A binder for this site on a DUF2141 domain-containing protein from Sphingomonadaceae had to cover exposed hydrophobic side chains while accommodating the polar backbone and positive charges among them. All structures and changes in binding described here were predicted, not measured.

The target sequence was: MRRLLPALIALPLLSAAAPESGVLTIDVGNVRVGKGVVHVDVCPEAKFLKEDCPWSGNARARVGETRVTVGNLPAGRYAVQAFLDENGNGKVDRGFLGIPKEGVGFSNDAKIRLGPPKFADAEFAFDGTGRTIRLNLRYFTGPSGPPAR

The starting antibody Fv was: VH: DVQLQESGPSLVKPSQTLSLTCSVTGDFESEYPWSWIRKFPGNRLEYMGYVLRDGETYYNPSLKSRISITRDTSKNQYYLDLNSVTTEDTATYYCANLLDNYWGQGTLVTVSA VL: DIVLTQSPATLSVTPGNSVSLSCRASQSVGNRLHWYQQKSHESPRLLIKAASELESGIPSRFSGSGSGTDFTLSINSVETEDFGMYFCQQDKSLPVTFGGGTKLEIK

Structure prediction before any mutation:
């Protein structure tokens, strides 16, 4: 005789399902001028370096550091790519061999030589809640950063 | 004002090494590739290769076993070495930054016995 | 290697007339095609970048068009200072390659 095990109603505790999406905050450093827009794309591997990256954000450029937020980002593995659009034309101006003429940067400060980094070098995990990351812009022509204070 | 200036011998004998220097002056901040280009008699241009400030290189496969491009970042100088030259290496040699569109004035090198 | 074929090899023109120079690539270079002018005893001078973008300081009588494999440099109302060699150059793939050139000379 005995004990009823409670049928756990299996309220599987749904554990209240993990948040469907959250906010990624990107602190973009080494912004050389407070002109134009800092643009970021948050890209899964399949969209890395593509024009159709599904999550993006913009902020008016602030010299030194510019904070950009990207909302509604589901849990996953991503790379961030950022650029300073100094002239406001909505794209990275490019020159010889496709080298950017405006500041560009990637998550993990992934190294940029003549081509973009690999996804593996820039990737990070996002758990769907909230996270702040930092990256720095690199410049291939003109001043390499803001004027010294 | 950025300026590029090629220097080196104007006459080299066959089988020797052609060595040129590109000196960069002016207020210049770039990690951009530094290129060597040559123009043969008859106006044919050939891209030879580049070096980055960190020392990585690219060499045109047509020159692969004979070419070396190096740099000295403390002097802001870039070097071209072309080994085992023949009379077919007679050309005007240019250093260039093709991103910012700076070219040296060019130096004619004649390979002759 | 991507071969760039320029035509004509020589083009004689009276100042004031307009001309077009052709560059054809052996495979698509997208818009990665650039035009240079080179006068005697001078370095190449960039005129047009990315097929159609006029370089700063270049007179507006120069223009470029085309994409993929067929490209044109146009000079409206040629001036005496425009005579010399013209080269196309691609940087879509390494090695960078140049066309064989078109000589623009006074008629």
């Amino acid at each position: 005789m005995r004990r009823l095990l409670p049928a756990l109603i299996a309220l599987p505790l749904l554990s209240a399902a993990a948040p469907e999406s959250g906010v990624l905050t990107i602190d973009v450093g080494n912004v050389r001028v407070g002109k134009g827009v800092v643009h970021v794309d948050v890209c899964p591997e399949a969209k890395f370096l593509k024009e159709d990256c599904p999550w993006s954000g913009n902020a008016r450029a602030r010299v030194g550091e510019t904070r950009v937020t990207v909302g509604n980002l589901p849990a996953g593995r991503y790379a961030v790519q950022a650029f300073l659009d100094e002239n406001g034309n909505g794209k990275v101006d490019r020159g010889f061999l496709g080298i950017p003429k405006e500041g560009v940067g990637f998550s993990n400060d992934a190294k940029i030589r003549l081509g973009p980094p690999k996804f593996a070098d820039a990737e990070f995990a996002f758990d769907g809640t909230g996270r702040t990351i930092r990256l720095n812009l690199r410049y291939f022509t003109g001043p390499s950063g803001p004027p010294a204070r | 004002d950025v300026q590029l200036q090629e220097s080196g011998p104007s006459l080299v004998k066959p089988s020797q090494t052609l060595s040129l220097t590109c000196s960069v002056t002016g207020d210049f901040e770039s990690e951009y590739p530094w290129s060597w280009i040559r123009k043969f008699p008859g106006n044919r241009l050939e891209y030879m290769g580049y070096v980055l400030r960190d020392g990585e290189t690219y060499y045109n496969p047509s020159l692969k076993s004979r070419i070396s491009i190096t740099r000295d970042t403390s002097k802001n100088q870039y070097y071209l070495d072309l080994n085992s030259v023949t009379t077919e290496d007679t050309a005007t040699y240019y250093c260039a930054n093709l991103l910012d569109n700076y070219w040296g004035q060019g130096t004619l090198v004649t390979v002759s016995a | 290697d991507i071969v760039l074929t320029q035509s004509p090899a020589t083009l004689s023109v009276t100042p004031g007339n307009s001309v077009s120079l052709s560059c054809r690539a052996s495979q698509s270079v997208g818009n990665r095609l650039h035009w240079y002018q080179q006068k005697s005893h001078e370095s190449p001078r960039l005129l047009i970048k990315a097929a159609s973008e006029l370089e700063s300081g270049i007179p507006s009588r120069f223009s470029g068009s085309g994409s993929g494999t067929d490209f044109t440099l146009s000079i409206n109302s040629v001036e005496t200072e425009d005579f010399g060699m013209y080269f196309c150059q691609q940087d879509k793939s390494l090695p960078v390659t140049f066309g064989g050139g078109t000589k623009l000379e006074i008629k």

Numbering runs sequentially along each chain. Binder residues are labelled heavy or light, and all others belong to the target.

The first variant combined L to I at heavy position 52, which lay against L114, with D to S at light position 91, which touched F96 and L97 and hydrogen-bonded to the L97 backbone. The predicted hold on the target was far looser than that of the starting design. No reliable pose emerged, so the contacts could not explain why.

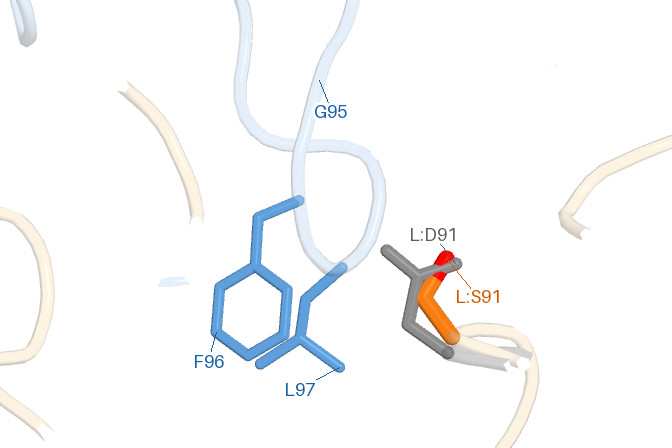
Light D to S at position 91, overlaid on the earlier pose near G95, F96 and L97, with the old side chain gray, the new one orange and target residues blue. Throughout, dashed lines are the polar contacts of just the one model drawn; the description keeps to bonds found in a majority of the models.

Heavy P33, in CDR-H1, rested on I99 and L114. The binder carrying P to I at this position outperformed the starting design in predicted binding and became the current lead. Isoleucine met F96 and I99, while heavy Y32 gained a hydrogen bond to the R113 backbone and heavy Y50 reached L97. The larger, branched side chain probably fitted this hydrophobic patch better.

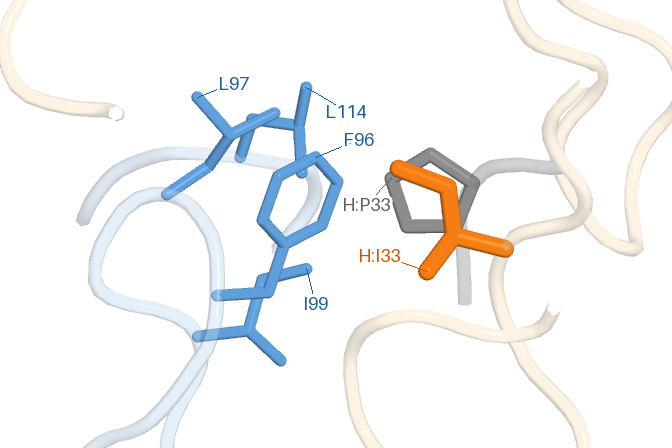
Heavy P to I at position 33, with F96, L97, I99 and L114.

In heavy CDR-H3, L to M at position 98 was paired with L to H at position 99. The first leucine touched F96, and the second G95, F96, I99 and F140. The result was an improvement in computed binding, and both mutations joined the current lead. Methionine stayed on F96, while histidine traded F140 for K101 and hydrogen-bonded to the backbone of F96 and P100. A ring that both packs and bonds plausibly suited this strand, although neither mutation was tested alone.

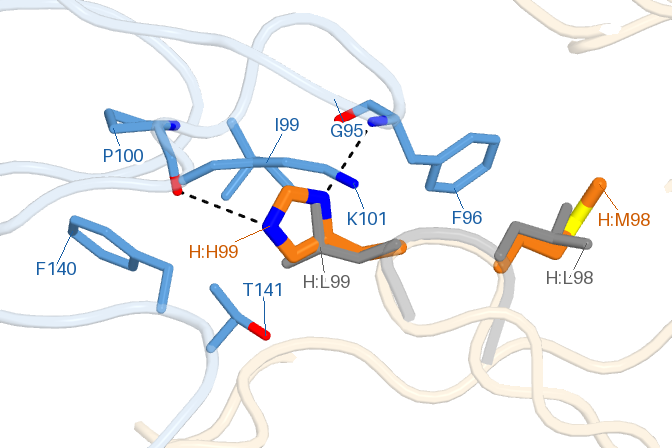
Heavy L to M at position 98 and L to H at position 99, with G95, F96, I99, P100 and K101.

Four heavy mutations came together: E to V at position 29, S to Y at 30, I to T at 33 and D to N at 54. Heavy E29 touched P143, heavy S30 nestled into the loop from Y139 to S144 with backbone hydrogen bonds, heavy I33 covered F96 and I99, and heavy D54 paired with R113. Predicted affinity fell sharply. Valine lost contact, tyrosine reached only G142 and P143, threonine merely grazed the hydrophobic patch, and neutral asparagine could form no salt bridge. Any of these losses may have contributed.

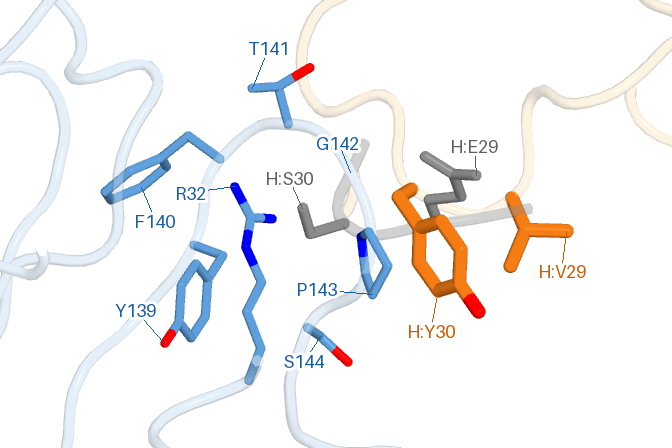
Heavy E to V at position 29 and S to Y at position 30, beside target residues Y139 to S144.

Y to S at heavy position 50 replaced a ring lying on L97 and L114, while R to T at light position 32 replaced a hydrogen-bond donor to the G95 backbone. Against the target, this variant was predicted to perform worse than the current lead. Serine only brushed F96 and threonine made no lasting contact, suggesting that both were too short.

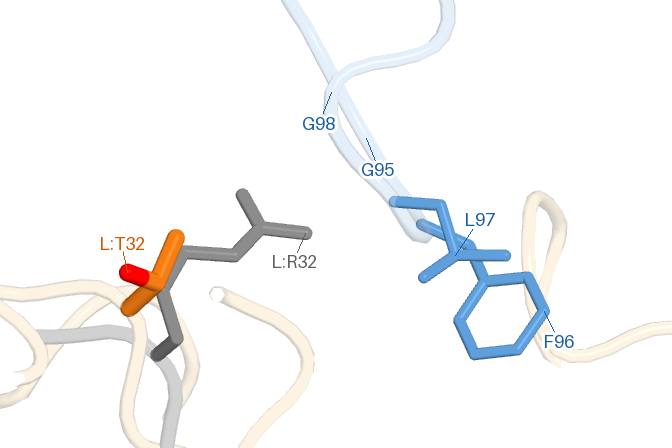
Light R to T at position 32, with G95, F96, L97 and G98.

Y to F at heavy position 50, the same contact with L97 and L114, was combined with Q to K at light position 89, on the fringe of F96. This left the modelled hold much looser. Phenylalanine kept both leucines and added F96, but the pose shifted, separating heavy I33 from I99, heavy Y47 from F96 and heavy D54 from R113. Lysine made no steady contact. Either a charge near the hydrophobic patch or the missing hydroxyl could have been responsible.

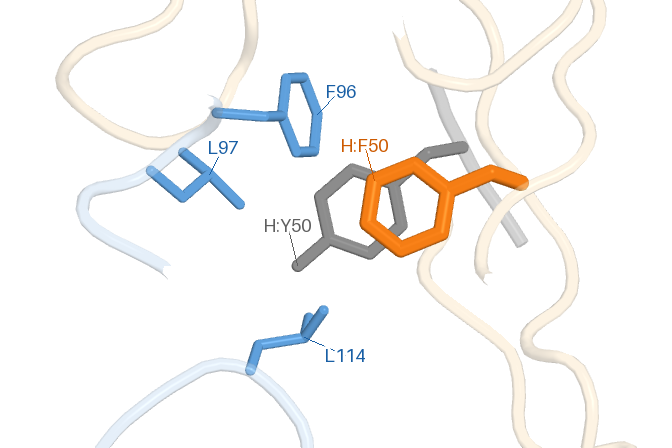
Heavy Y to F at position 50, with F96, L97 and L114.

Another variant carried S to A at heavy position 30, against the Y139 to S144 loop, and S to P at heavy position 35, at the edge of F96. It substantially underperformed the current lead in predicted binding. Alanine retained only G142, proline made no stable contact, and heavy Y32 and D54 lost partners. Proline, which restricts the backbone, may have distorted the base of CDR-H1.

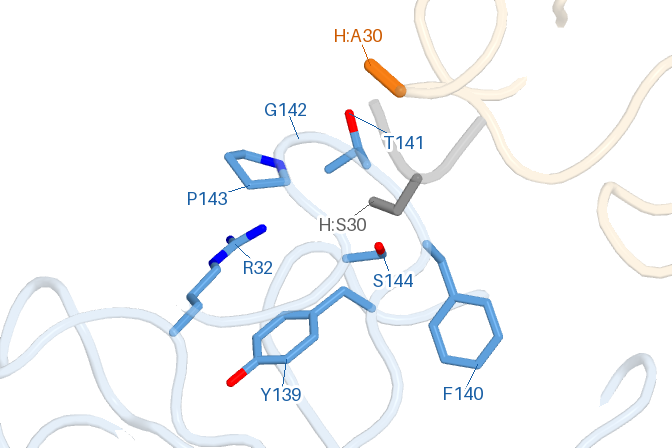
Heavy S to A at position 30, beside target residues Y139 to S144.

E to W at heavy position 56, a salt-bridge partner of R113, was introduced with Q to A at light position 89, beside F96. What followed was a decline in computed binding. Tryptophan lay against R113 and alanine lost touch with F96. Heavy E29 and E31 gained polar contacts, but heavy Y32 and I33 both left I99, and the gains apparently did not offset the lost packing and charge pair.

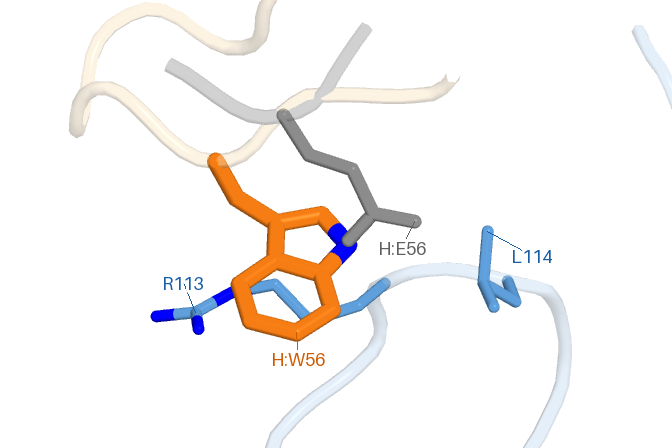
Heavy E to W at position 56, with R113 and L114.

L to T at heavy position 52 shortened the CDR-H2 side chain resting on L114. Predicted affinity stayed about level, and the current lead was kept. Threonine made no steady contact, and heavy D54 switched from R113 to R138. The leucine's contact seemed dispensable, or was compensated by the rearrangement.

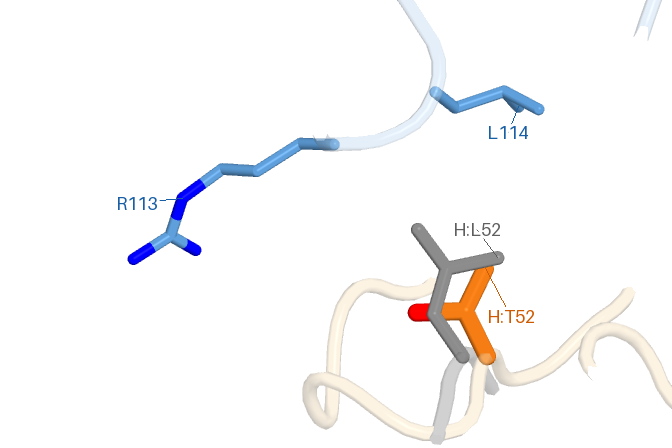
Heavy L to T at position 52, with R113 and L114.

The next variant combined heavy E to D at position 29, S to N at 30 and D to W at 100 with light R to Y at 32. The original residues respectively engaged P143, the Y139 to S144 loop, T141 and the G95 backbone. It was predicted to perform far worse than the current lead. Without a trustworthy pose, the cause remained unclear.

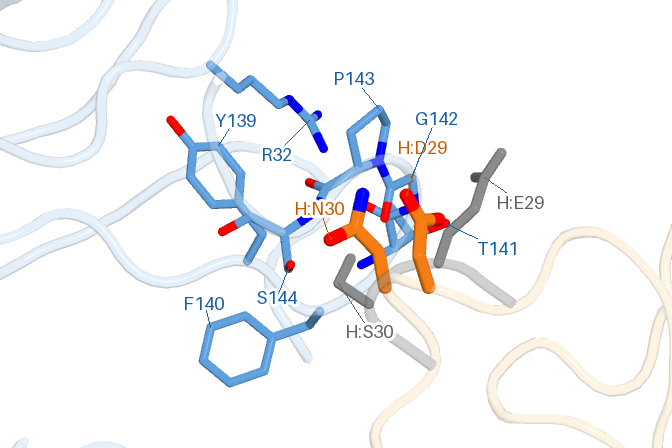
Heavy E to D at position 29 and S to N at position 30, overlaid on the earlier pose beside Y139 to S144.

R to K at light position 32 altered the CDR-L1 donor to the G95 backbone. The predicted hold remained much as it was, and arginine stayed in the current lead. Lysine made the same hydrogen bond, suggesting that either long, positive side chain could serve.

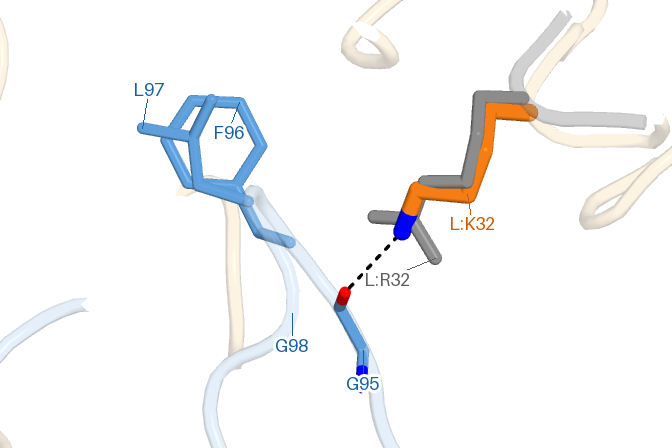
Light R to K at position 32, with G95, F96, L97 and G98.

Light D91, in CDR-L3, touched F96 and L97 and bonded to the L97 backbone. The binder carrying D to M here fell far short of the current lead in modelled binding. Methionine kept only F96, while heavy Y50 lost L97 and light R32 lost G95. Despite its hydrophobic neighbours, this position probably needed the aspartate's hydrogen bond to secure the strand.

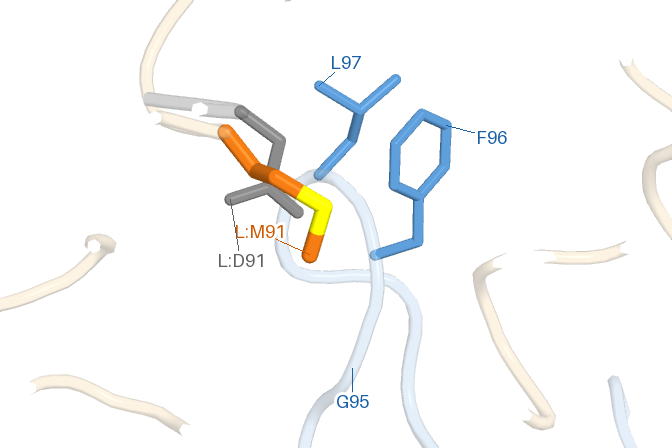
Light D to M at position 91, with G95, F96 and L97.

Introducing L to M at heavy position 52, against L114, brought a decline in predicted binding. Like threonine, methionine made no lasting contact, but here heavy Y50 also lost L114 and heavy H99 its bond to P100. The longer side chain may have unsettled the surrounding interface.

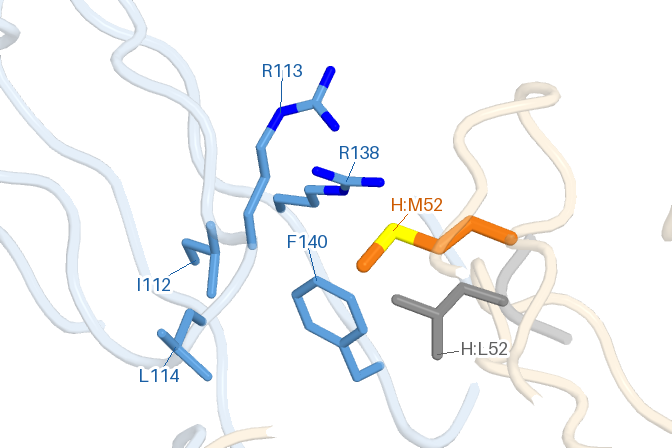
Heavy L to M at position 52, with R113, L114 and R138.

S to D at heavy position 30 placed a charge where serine had bonded to the backbone of T141 and G142. Computed affinity was essentially unchanged, and serine was retained. Aspartate made no steady contact, so the serine's interactions apparently mattered less than their extent suggested.

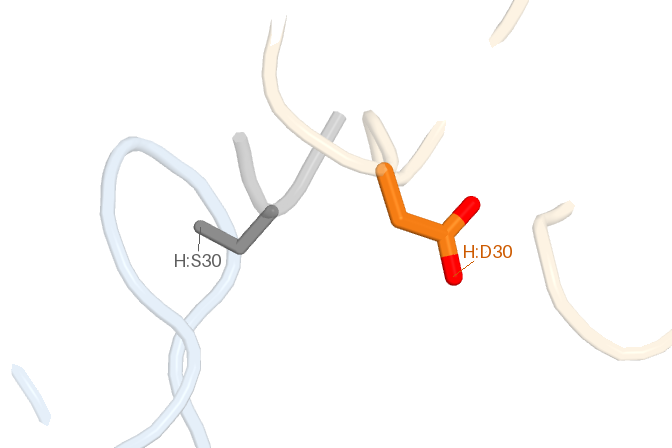
Heavy S to D at position 30, with the earlier binder overlaid on the new pose and no target residue close enough to draw.

Heavy F to L at position 28, E to M at 31 and L to T at 52 were combined with light S to T at 93. Only heavy L52 had a steady partner, L114. This variant was predicted to perform better than the current lead and replaced it. None of the new side chains held the target, and heavy D54 again moved to R138. Since threonine at heavy 52 had been neutral alone, the gain presumably involved the other mutations, but the contacts did not explain it.

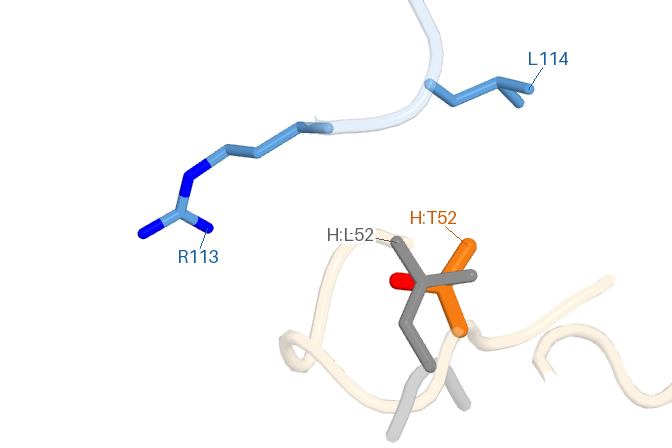
Heavy L to T at position 52, with R113 and L114.

That variant was the best overall, predicted to bind far better than the starting design, with a confidently modelled interface: VH: DVQLQESGPSLVKPSQTLSLTCSVTGDLESMYIWSWIRKFPGNRLEYMGYVTRDGETYYNPSLKSRISITRDTSKNQYYLDLNSVTTEDTATYYCANMHDNYWGQGTLVTVSA VL: DIVLTQSPATLSVTPGNSVSLSCRASQSVGNRLHWYQQKSHESPRLLIKAASELESGIPSRFSGSGSGTDFTLSINSVETEDFGMYFCQQDKTLPVTFGGGTKLEIK

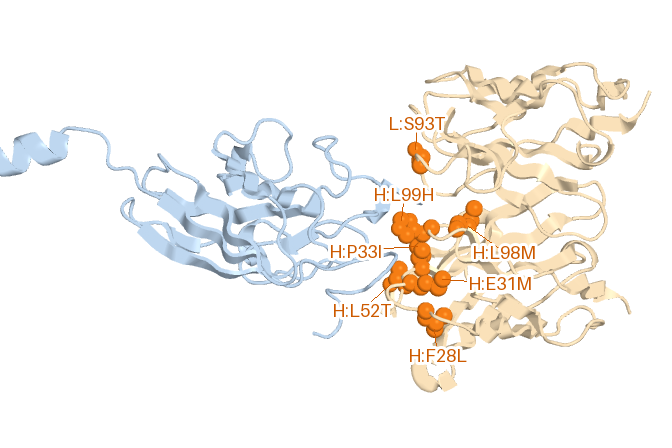
The final complex, with the target pale blue, the binder pale orange and side chains that differ from the start as orange spheres.

The predictions favored hydrophobic cover for F96, L97 and I99, combined with hydrogen bonds to the backbone of the same stretch. The cover came from isoleucine at heavy 33, tyrosines at heavy 47 and 50, methionine at heavy 98, and light L94 and V96. The bonds came from histidine at heavy 99, aspartate at light 91, and arginine or lysine at light 32. Acidic residues at heavy 54 and 56 faced R138 and R113, and heavy D100 bonded to T141. Heavy 30 tolerated aspartate, and heavy 52 threonine. The clearest things to avoid were methionine at light 91 or heavy 52. Proline at heavy 35, lysine at light 89 and small replacements at heavy 33, heavy 50 or light 32 were also suspect, though each was tested only alongside other mutations.